Engineer: An arginine on a helix sits at the heart of this site. The target is a bacteriocin-protection protein from Methylibium, and the binder is a nanobody, numbered sequentially rather than by an antibody scheme.

The target sequence is MPGDTLPPHAVEAADRAAWRRWLSRHQGQANGVWLVMARKGSDHEAPTLDEAIDEALCFGWIDSKQGRLDERRSLLWFAPRKPKSAWSGPHQRRAEALEAAGLMQPAGQAKVDEARRSGLWHKPPA

The starting nanobody is QVQLVESGGGLAKPGGSLRLSCVATGTIFNIDAMGWYRQAPGKDRELVAEIKDDGNTNYADSVKGRFTISRDDAKNAVYLQMSDLKSEDTAVYYCNIIEVTRSSGIIRFTSYWGQGTRVTVSS

Computed backbone of the complex, before any changes:
């Protein structure tokens, strides 16, 4: 049954709260996971793209490559942010919004703080 | 089918107390966490408190020291004791239970939500 089977290291989460709970429990692991996402117009239960990325940042994780699973579902790879990875402008803005909202978790804050100390963080326009 | 029933909301004055209760009906096999979220008018739903399967708790900074979450596994119930209530605590409060299941090597996190109970804090 090709295409009907989730790949190794796949996680299904019904919504943002479920995805946050998975991250909270597994944030310390070295390996990434494929998060199952809903394709546009699909009835598959999943967090939205923005929700998934925001929660990952809270725990020091980051999205990257995409994959296809079937007509209803896609895949997004999440992994712990590597120490010397660059911070994009959009990721910086998301992190700052999460800090301001009090949502950033210790692991995510540590990644942001490290980037600021090491010069990998670009100051947003005043 | 699983249903979460919240109770204990209502009107309170600043400095007052309320106790929210949530009881699950139906079968939930492996509860990973139970918690309370709230949504104030014009705002997104936010986590207030959660209690994990190992008993560890987590609180939003805005309620820490004033609210206490607890659970009763025999009843599949979760409670939120709210003390020193403030006007900014006014919101609809939602119970949440996270179930973890494993099928064919896939880990699934399922989220159950109550219908909400209103808490109003006004002078």
């Amino acid at each position: 049954m090709p295409g009907d089977t989730l790949p190794p290291h796949a996680v299904e989460a019904a919504d943002r709260a479920a995805w946050r709970r998975w991250l909270s429990r597994h944030q310390g692991q070295a390996n990434g996971v494929w998060l199952v996402m809903a394709r546009k117009g699909s009835d598959h239960e999943a967090p939205t793209l923005d929700e998934a990325i925001d929660e990952a940042l809270c725990f020091g994780w980051i999205d990257s490559k995409q994959g296809r699973l079937d007509e209803r579902r896609s895949l997004l790879w999440f992994a712990p942010r590597k120490p010397k990875s660059a911070w994009s402008g959009p990721h910086q803005r998301r992190a700052e919004a999460l800090e301001a909202a009090g949502l950033m978790q210790p692991a995510g804050q540590a990644k942001v703080d490290e980037a600021r100390r090491s010069g990998l963080w670009h100051k947003p326009p005043a | 089918q699983v249903q979460l029933v919240e109770s204990g909301g209502g009107l309170a004055k600043p400095g007052g107390s309320l106790r929210l209760s949530c009881v699950a009906t139906g079968t939930i096999f492996n509860i990973d966490a139970m918690g309370w979220y709230r949504q104030a008018p014009g705002k997104d739903r936010e986590l207030v408190a959660e209690i994990k399967d190992d008993g560890n708790t987590n609180y939003a900074d805005s309620v820490k020291g004033r609210f206490t979450i607890s659970r009763d596994d025999a009843k599949n119930a979760v409670y939120l004791q709210m003390s020193d209530l403030k006007s900014e605590d006014t919101a609809v409060y939602y119970c949440n239970i996270i179930e973890v299941t494993r099928s064919s090597g896939i880990i699934r996190f399922t989220s159950y939500w109550g219908q909400g109970t209103r808490v109003t804090v006004s002078s």

Analyst: That arginine is the target's Arg21, and all three CDR loops touch it. Beside the helix, CDR3 pairs its backbone with a target strand. Every structure and binding effect we discuss is computed, not measured.

Engineer: The first variant changes Ile106 to Leu and Phe109 to Arg, in CDR3. Ile106 touches the target's Leu6 and Glu12. Phe109 rests against target Ala18, Arg21 and Trp22, and makes backbone hydrogen bonds with Glu12 and Ala14. Is the change favourable for binding?

Analyst: No, it is predicted to be very unfavourable, so the starting design remains our reference for comparison. No reliable bound arrangement emerges. A positive charge beside the target's Arg21 is a plausible cause, though the two mutations cannot be separated.

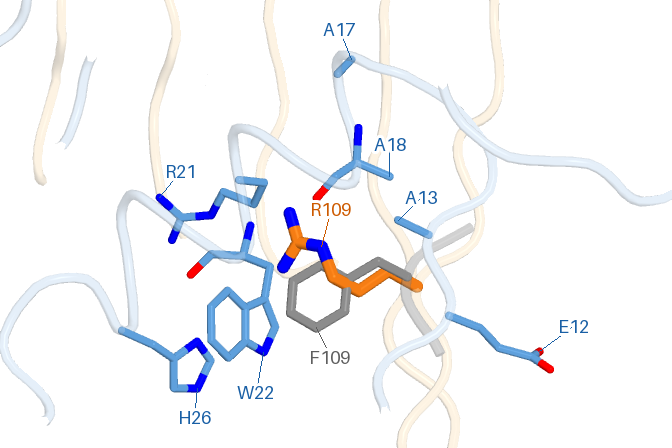
Phe109 to Arg, overlaid on the earlier design's pose near target Ala18, Arg21 and Trp22, with the old side chain gray, the new one orange and target residues blue. In every panel, a dashed line is a polar contact in that particular model; the text goes by what most predictions agree on, which may be fewer bonds.

Engineer: Now take Phe109 to Leu, at that same spot against the helix, with Thr110 to Arg. Thr110 only grazes the target's Ala14. How well does this variant bind?

Analyst: Probably better than before, by the prediction, and it becomes the reference. Leu109 keeps the backbone bonds and touches target Trp22, while Arg110 still just grazes Ala14. A smaller hydrophobic side chain may fit more easily between strand and helix, but either mutation could be responsible.

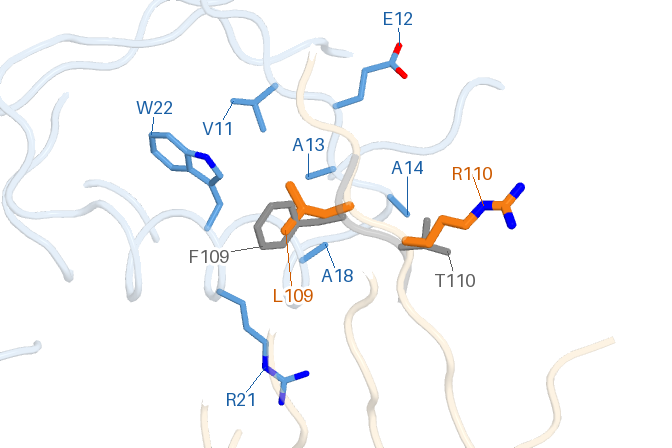
Phe109 to Leu and Thr110 to Arg, with target Glu12, Ala14, Ala18, Arg21 and Trp22.

Engineer: With that leucine resting on the target's Trp22, does Leu109 to Ile improve binding?

Analyst: No, it makes predicted binding worse, and leucine stays. Ile109 keeps the backbone bonds and touches target Ala13, Ala18 and Trp22, while the binder's Ile107 gains contact with Val11. Those contacts don't explain the loss. Perhaps branching next to the backbone fits less comfortably here.

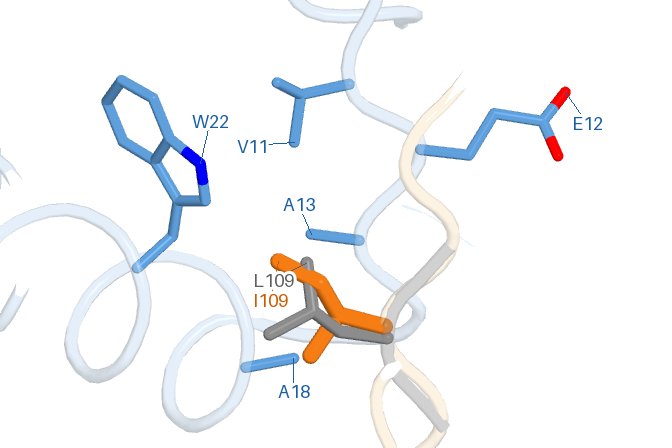
Leu109 to Ile, with target Val11, Glu12, Ala13, Ala18 and Trp22.

Engineer: Is the interaction likely to be reinforced by Leu109 to His, again beside target Trp22?

Analyst: No, it is predicted to be badly undermined, so the reference holds. The variant has no dependable placement on the target. I infer that a polar ring is poorly suited to this largely hydrophobic spot.

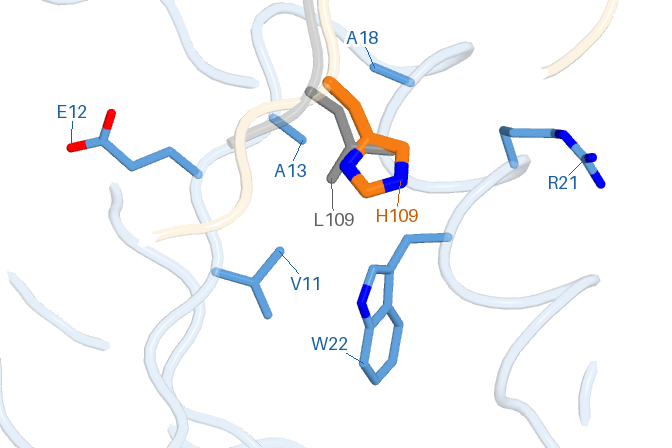
Leu109 to His, with target Ala13, Ala18, Arg21 and Trp22.

Engineer: Ile97 in CDR3 has no consistent contact with the target. Is binding enhanced by Ile97 to Ser?

Analyst: No, predicted binding is essentially unaltered, and the mutation is not kept. Ser97 makes no lasting contact either, although the binder's Asp32 gains one with target Arg21. This side chain probably contributes little to the interface.

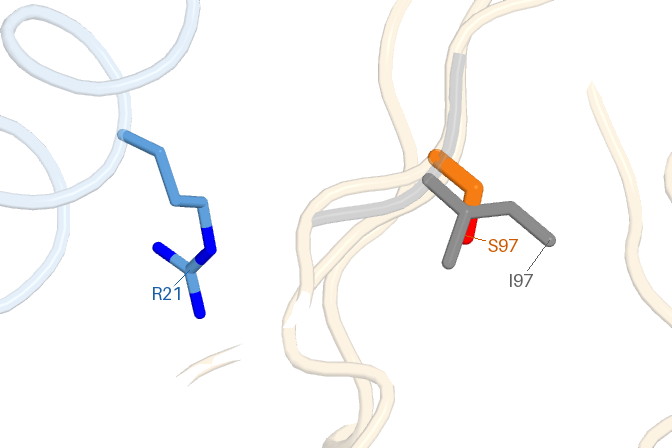
Ile97 to Ser, with target Arg21.

Engineer: Glu50 in CDR2 forms a salt bridge with target Arg21. Arg108 in CDR3 lies against target Glu12 and forms another. Are Glu50 to Tyr and Arg108 to Tyr favourable together?

Analyst: No, the prediction is strongly unfavourable, and neither is kept. Tyr50 merely brushes the target's Ser24, and Tyr108 touches Glu12 without pairing charges. Losing both salt bridges probably accounts for it, in unknown shares.

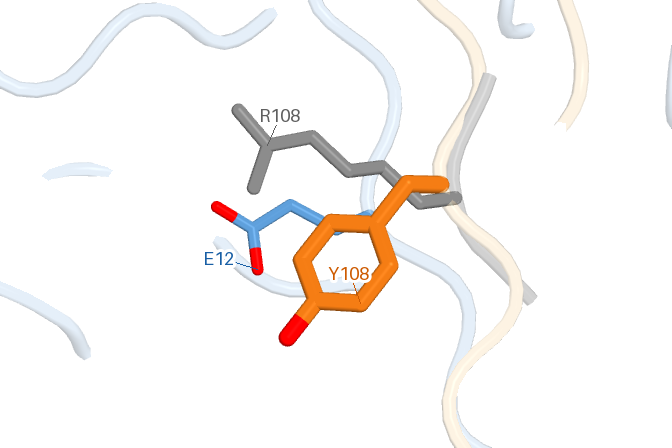
Arg108 to Tyr, with target Glu12.

Engineer: Asp53 in CDR2 has a salt bridge to target Arg25, and Ile98 in CDR3 sits against target Ala18 and Arg21. After Asp53 to Ile and Ile98 to Pro, how well does the nanobody bind?

Analyst: It is expected to bind far less well, so the reference stands. There is no trustworthy complex to inspect. Isoleucine removes a negative charge and proline may distort the base of CDR3, so either could do the damage.

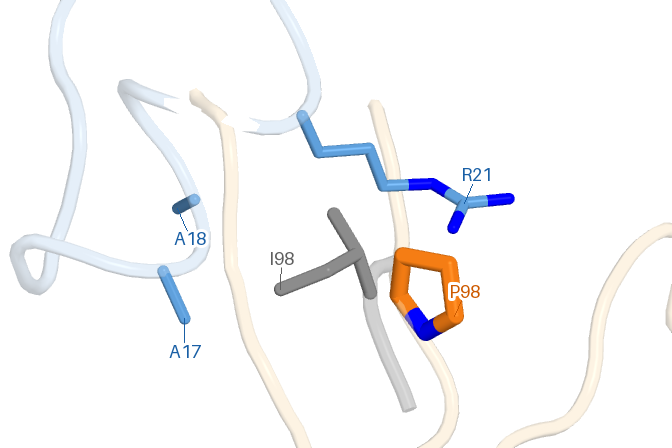
Ile98 to Pro, with target Ala17, Ala18 and Arg21.

Engineer: Ala33 in CDR1 touches the target's Arg21. Does Ala33 to Asp improve binding?

Analyst: Yes, predicted binding improves, and this becomes the reference. Asp33 keeps the contact and adds salt bridges to target Arg21 and Arg25, while the binder's Glu50 gains one to Arg20. This mutation comes alone, so it earns the credit. The likely reason is that a short acidic side chain complements the helix's positive face.

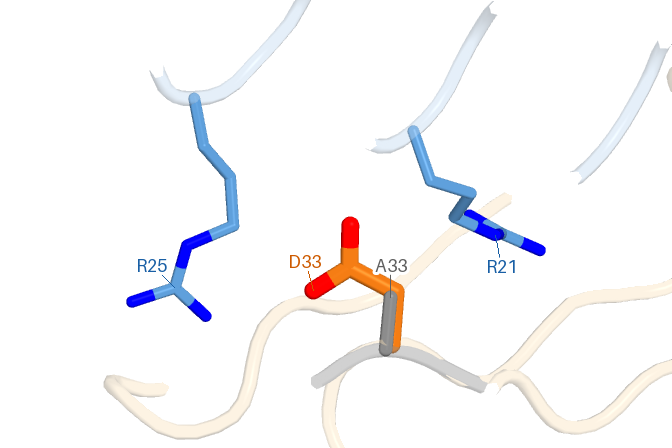
Ala33 to Asp, with target Arg21 and Arg25.

Engineer: In CDR3, Ile107 pairs its backbone with target Ala10 and Glu12, and Ser111 hydrogen-bonds to target Asp15. Are Ile107 to Val and Ser111 to Ile likely to reinforce the interaction?

Analyst: No, they are predicted to undermine it severely, and both are dropped. Val107 keeps the backbone pairing, but Ile111 trades the hydrogen bond for contact with target Ala17 and Ala18. The binder's Arg110 gains contact with Ala14 and a salt bridge to Glu45. However, its Asp32 and Asp53 lose their bridges to target Arg25, and its Glu50 loses the one to Arg20. Extra bulk at 111 may shift the nanobody on the helix.

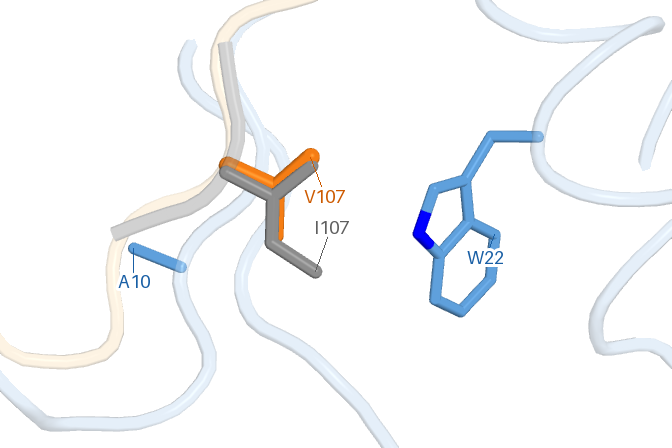
Ile107 to Val, with target Ala10 and Trp22.

Engineer: Consider Asp33 to Gln with Ser111 to Tyr. The aspartate bridges target Arg21 and Arg25, and the serine bonds to target Asp15. Is binding enhanced?

Analyst: No, predicted binding is greatly diminished, and the reference is unchanged. The variant finds no convincing position on the target. Glutamine gives up a useful charge and tyrosine may be too large for the serine's place, but neither effect is isolated.

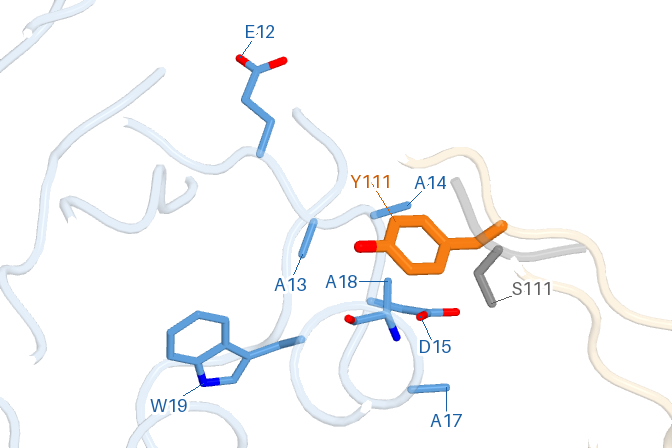
Ser111 to Tyr, overlaid on the earlier design's pose, with target Ala14, Asp15, Ala17 and Ala18.

Engineer: Asp53 pairs with the target's Arg25, and Arg108 with its Glu12. Is Asp53 to Glu plus Arg108 to Ser a favourable change?

Analyst: No, it is computed to be unfavourable and is not carried forward. Glu53 has no stable contact despite keeping the charge, and Ser108 offers target Glu12 a hydrogen bond in place of a salt bridge. The binder's Glu50 also loses its bridge to Arg20. Weaker charge pairing is the likely cost.

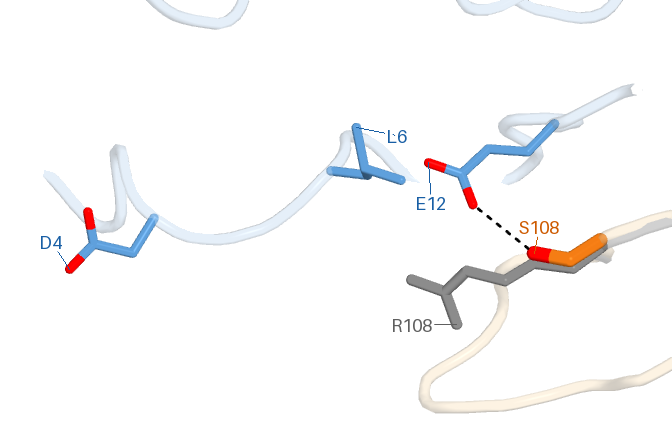
Arg108 to Ser, with target Asp4, Leu6 and Glu12.

Engineer: Asp32 in CDR1 forms a salt bridge with target Arg25. Lys52 in CDR2 lies against that arginine and hydrogen-bonds to target Ser24. After Asp32 to Phe and Lys52 to Phe, how well does it bind?

Analyst: Probably better, as modelled, and this is the new reference. Phe32 spreads across target Arg21, Trp22, Arg25 and His26, and Phe52 rests on Arg25. The binder's Met34 gains a backbone hydrogen bond to Arg21, and its Glu50 touches Arg21 and bonds to Ser24, though Asp33 loses its bridge to Arg25. Aromatic rings can lie along arginine side chains, and removing the lysine may ease repulsion. Either could outweigh the lost bridges.

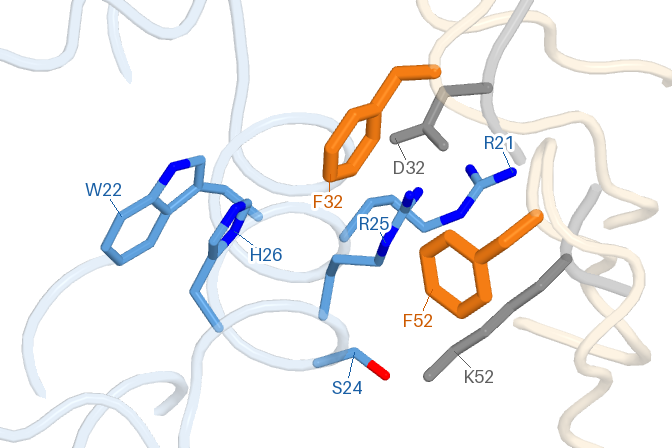
Asp32 to Phe and Lys52 to Phe, with target Arg21, Trp22, Ser24, Arg25 and His26.

Engineer: Asp33 now touches and bridges target Arg21, while Asp53 bridges target Arg25. Do Asp33 to Glu and Asp53 to Glu improve binding?

Analyst: No, they make predicted binding far worse, so both aspartates stay. Glu33 keeps its contacts, but Glu53 again fails to hold the target's Arg25, and the binder's Arg108 no longer lies against Glu12. Side-chain length seems to matter at 53, though a cost at 33 cannot be excluded.

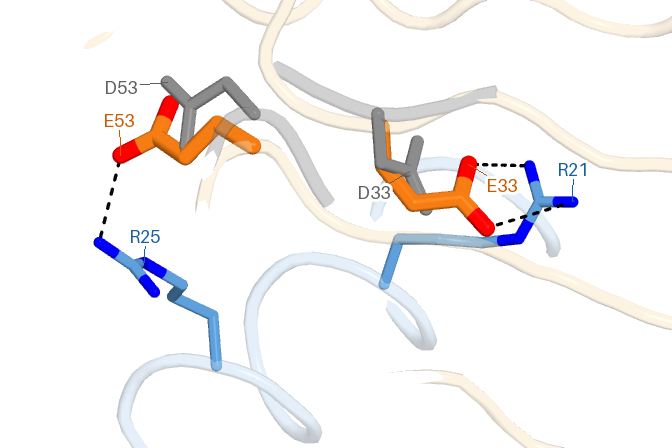
Asp33 to Glu and Asp53 to Glu, with target Arg21 and Arg25.

Engineer: Gly35 in CDR1 scarcely reaches target Arg21, and Phe52 rests on target Arg25. Is the interaction likely to be reinforced by Gly35 to Glu and Phe52 to His?

Analyst: No, it is expected to be heavily undermined, and the reference stays. No credible bound structure results. There may be no room for glutamate where glycine sits, however suitable its charge, and histidine may cover the arginine less well.

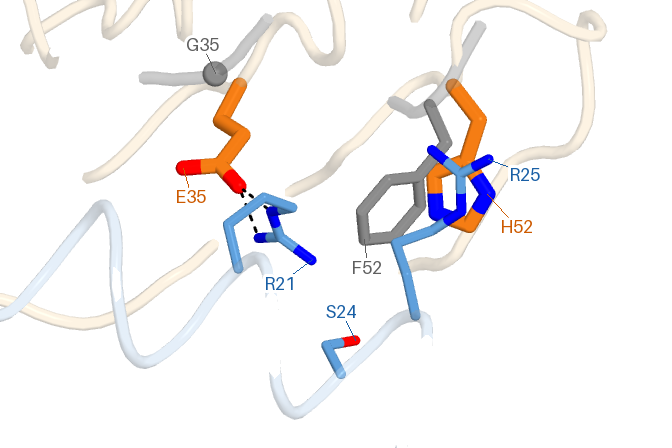
Gly35 to Glu and Phe52 to His, with target Arg21, Ser24 and Arg25.

Engineer: Neither Phe29 in CDR1 nor Thr101 in CDR3 keeps contact with the target. Is binding enhanced by Phe29 to Leu with Thr101 to Ser?

Analyst: Yes, predicted binding is enhanced, and both mutations join the reference. Neither new residue holds a contact with the target, so the interface offers no explanation. An effect on loop shape is possible.

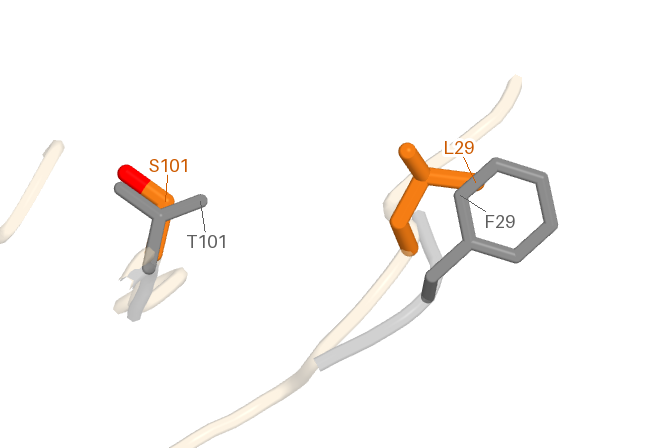
Phe29 to Leu and Thr101 to Ser, with no target residue near enough to be drawn.

Engineer: Which design comes out best overall?

Analyst: That one, which is predicted to bind far better than the start, with a confidently modelled interface. It carries Phe29 to Leu, Asp32 to Phe, Ala33 to Asp, Lys52 to Phe, Thr101 to Ser, Phe109 to Leu and Thr110 to Arg.

Its sequence is QVQLVESGGGLAKPGGSLRLSCVATGTILNIFDMGWYRQAPGKDRELVAEIFDDGNTNYADSVKGRFTISRDDAKNAVYLQMSDLKSEDTAVYYCNIIEVSRSSGIIRLRSYWGQGTRVTVSS

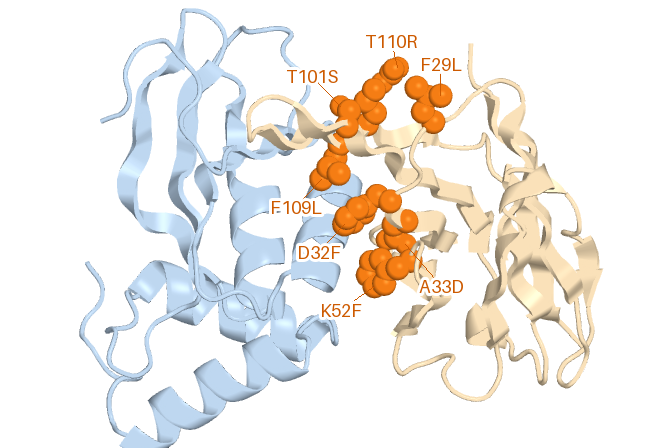
The whole final complex, with the target pale blue, the binder pale orange and side chains that differ from the start as orange spheres.

Engineer: So what does this target want from a binder?

Analyst: The predictions favour surrounding the helix's arginines with acidic and hydrophobic side chains. The binder's Asp33 and Glu50 pair with target Arg21, and its Asp53 and Asp54 with Arg25. Its Phe32, Phe52 and Ile98 cover the same helix face.

Along the target strand, they favour backbone pairing through binder positions 107 and 109, with arginine at 108 for target Glu12 and leucine at 109 against target Trp22. A small hydrogen-bonding residue at 111, together with framework Trp113, suits the target's Asp15.

They argue against isoleucine or histidine at 109. With less certainty, because these mutations come in pairs, they also disfavour arginine at 109, bulk at 35 or 111, proline at 98, lengthening Asp53, and removing the charges at 33, 50, 53 or 108.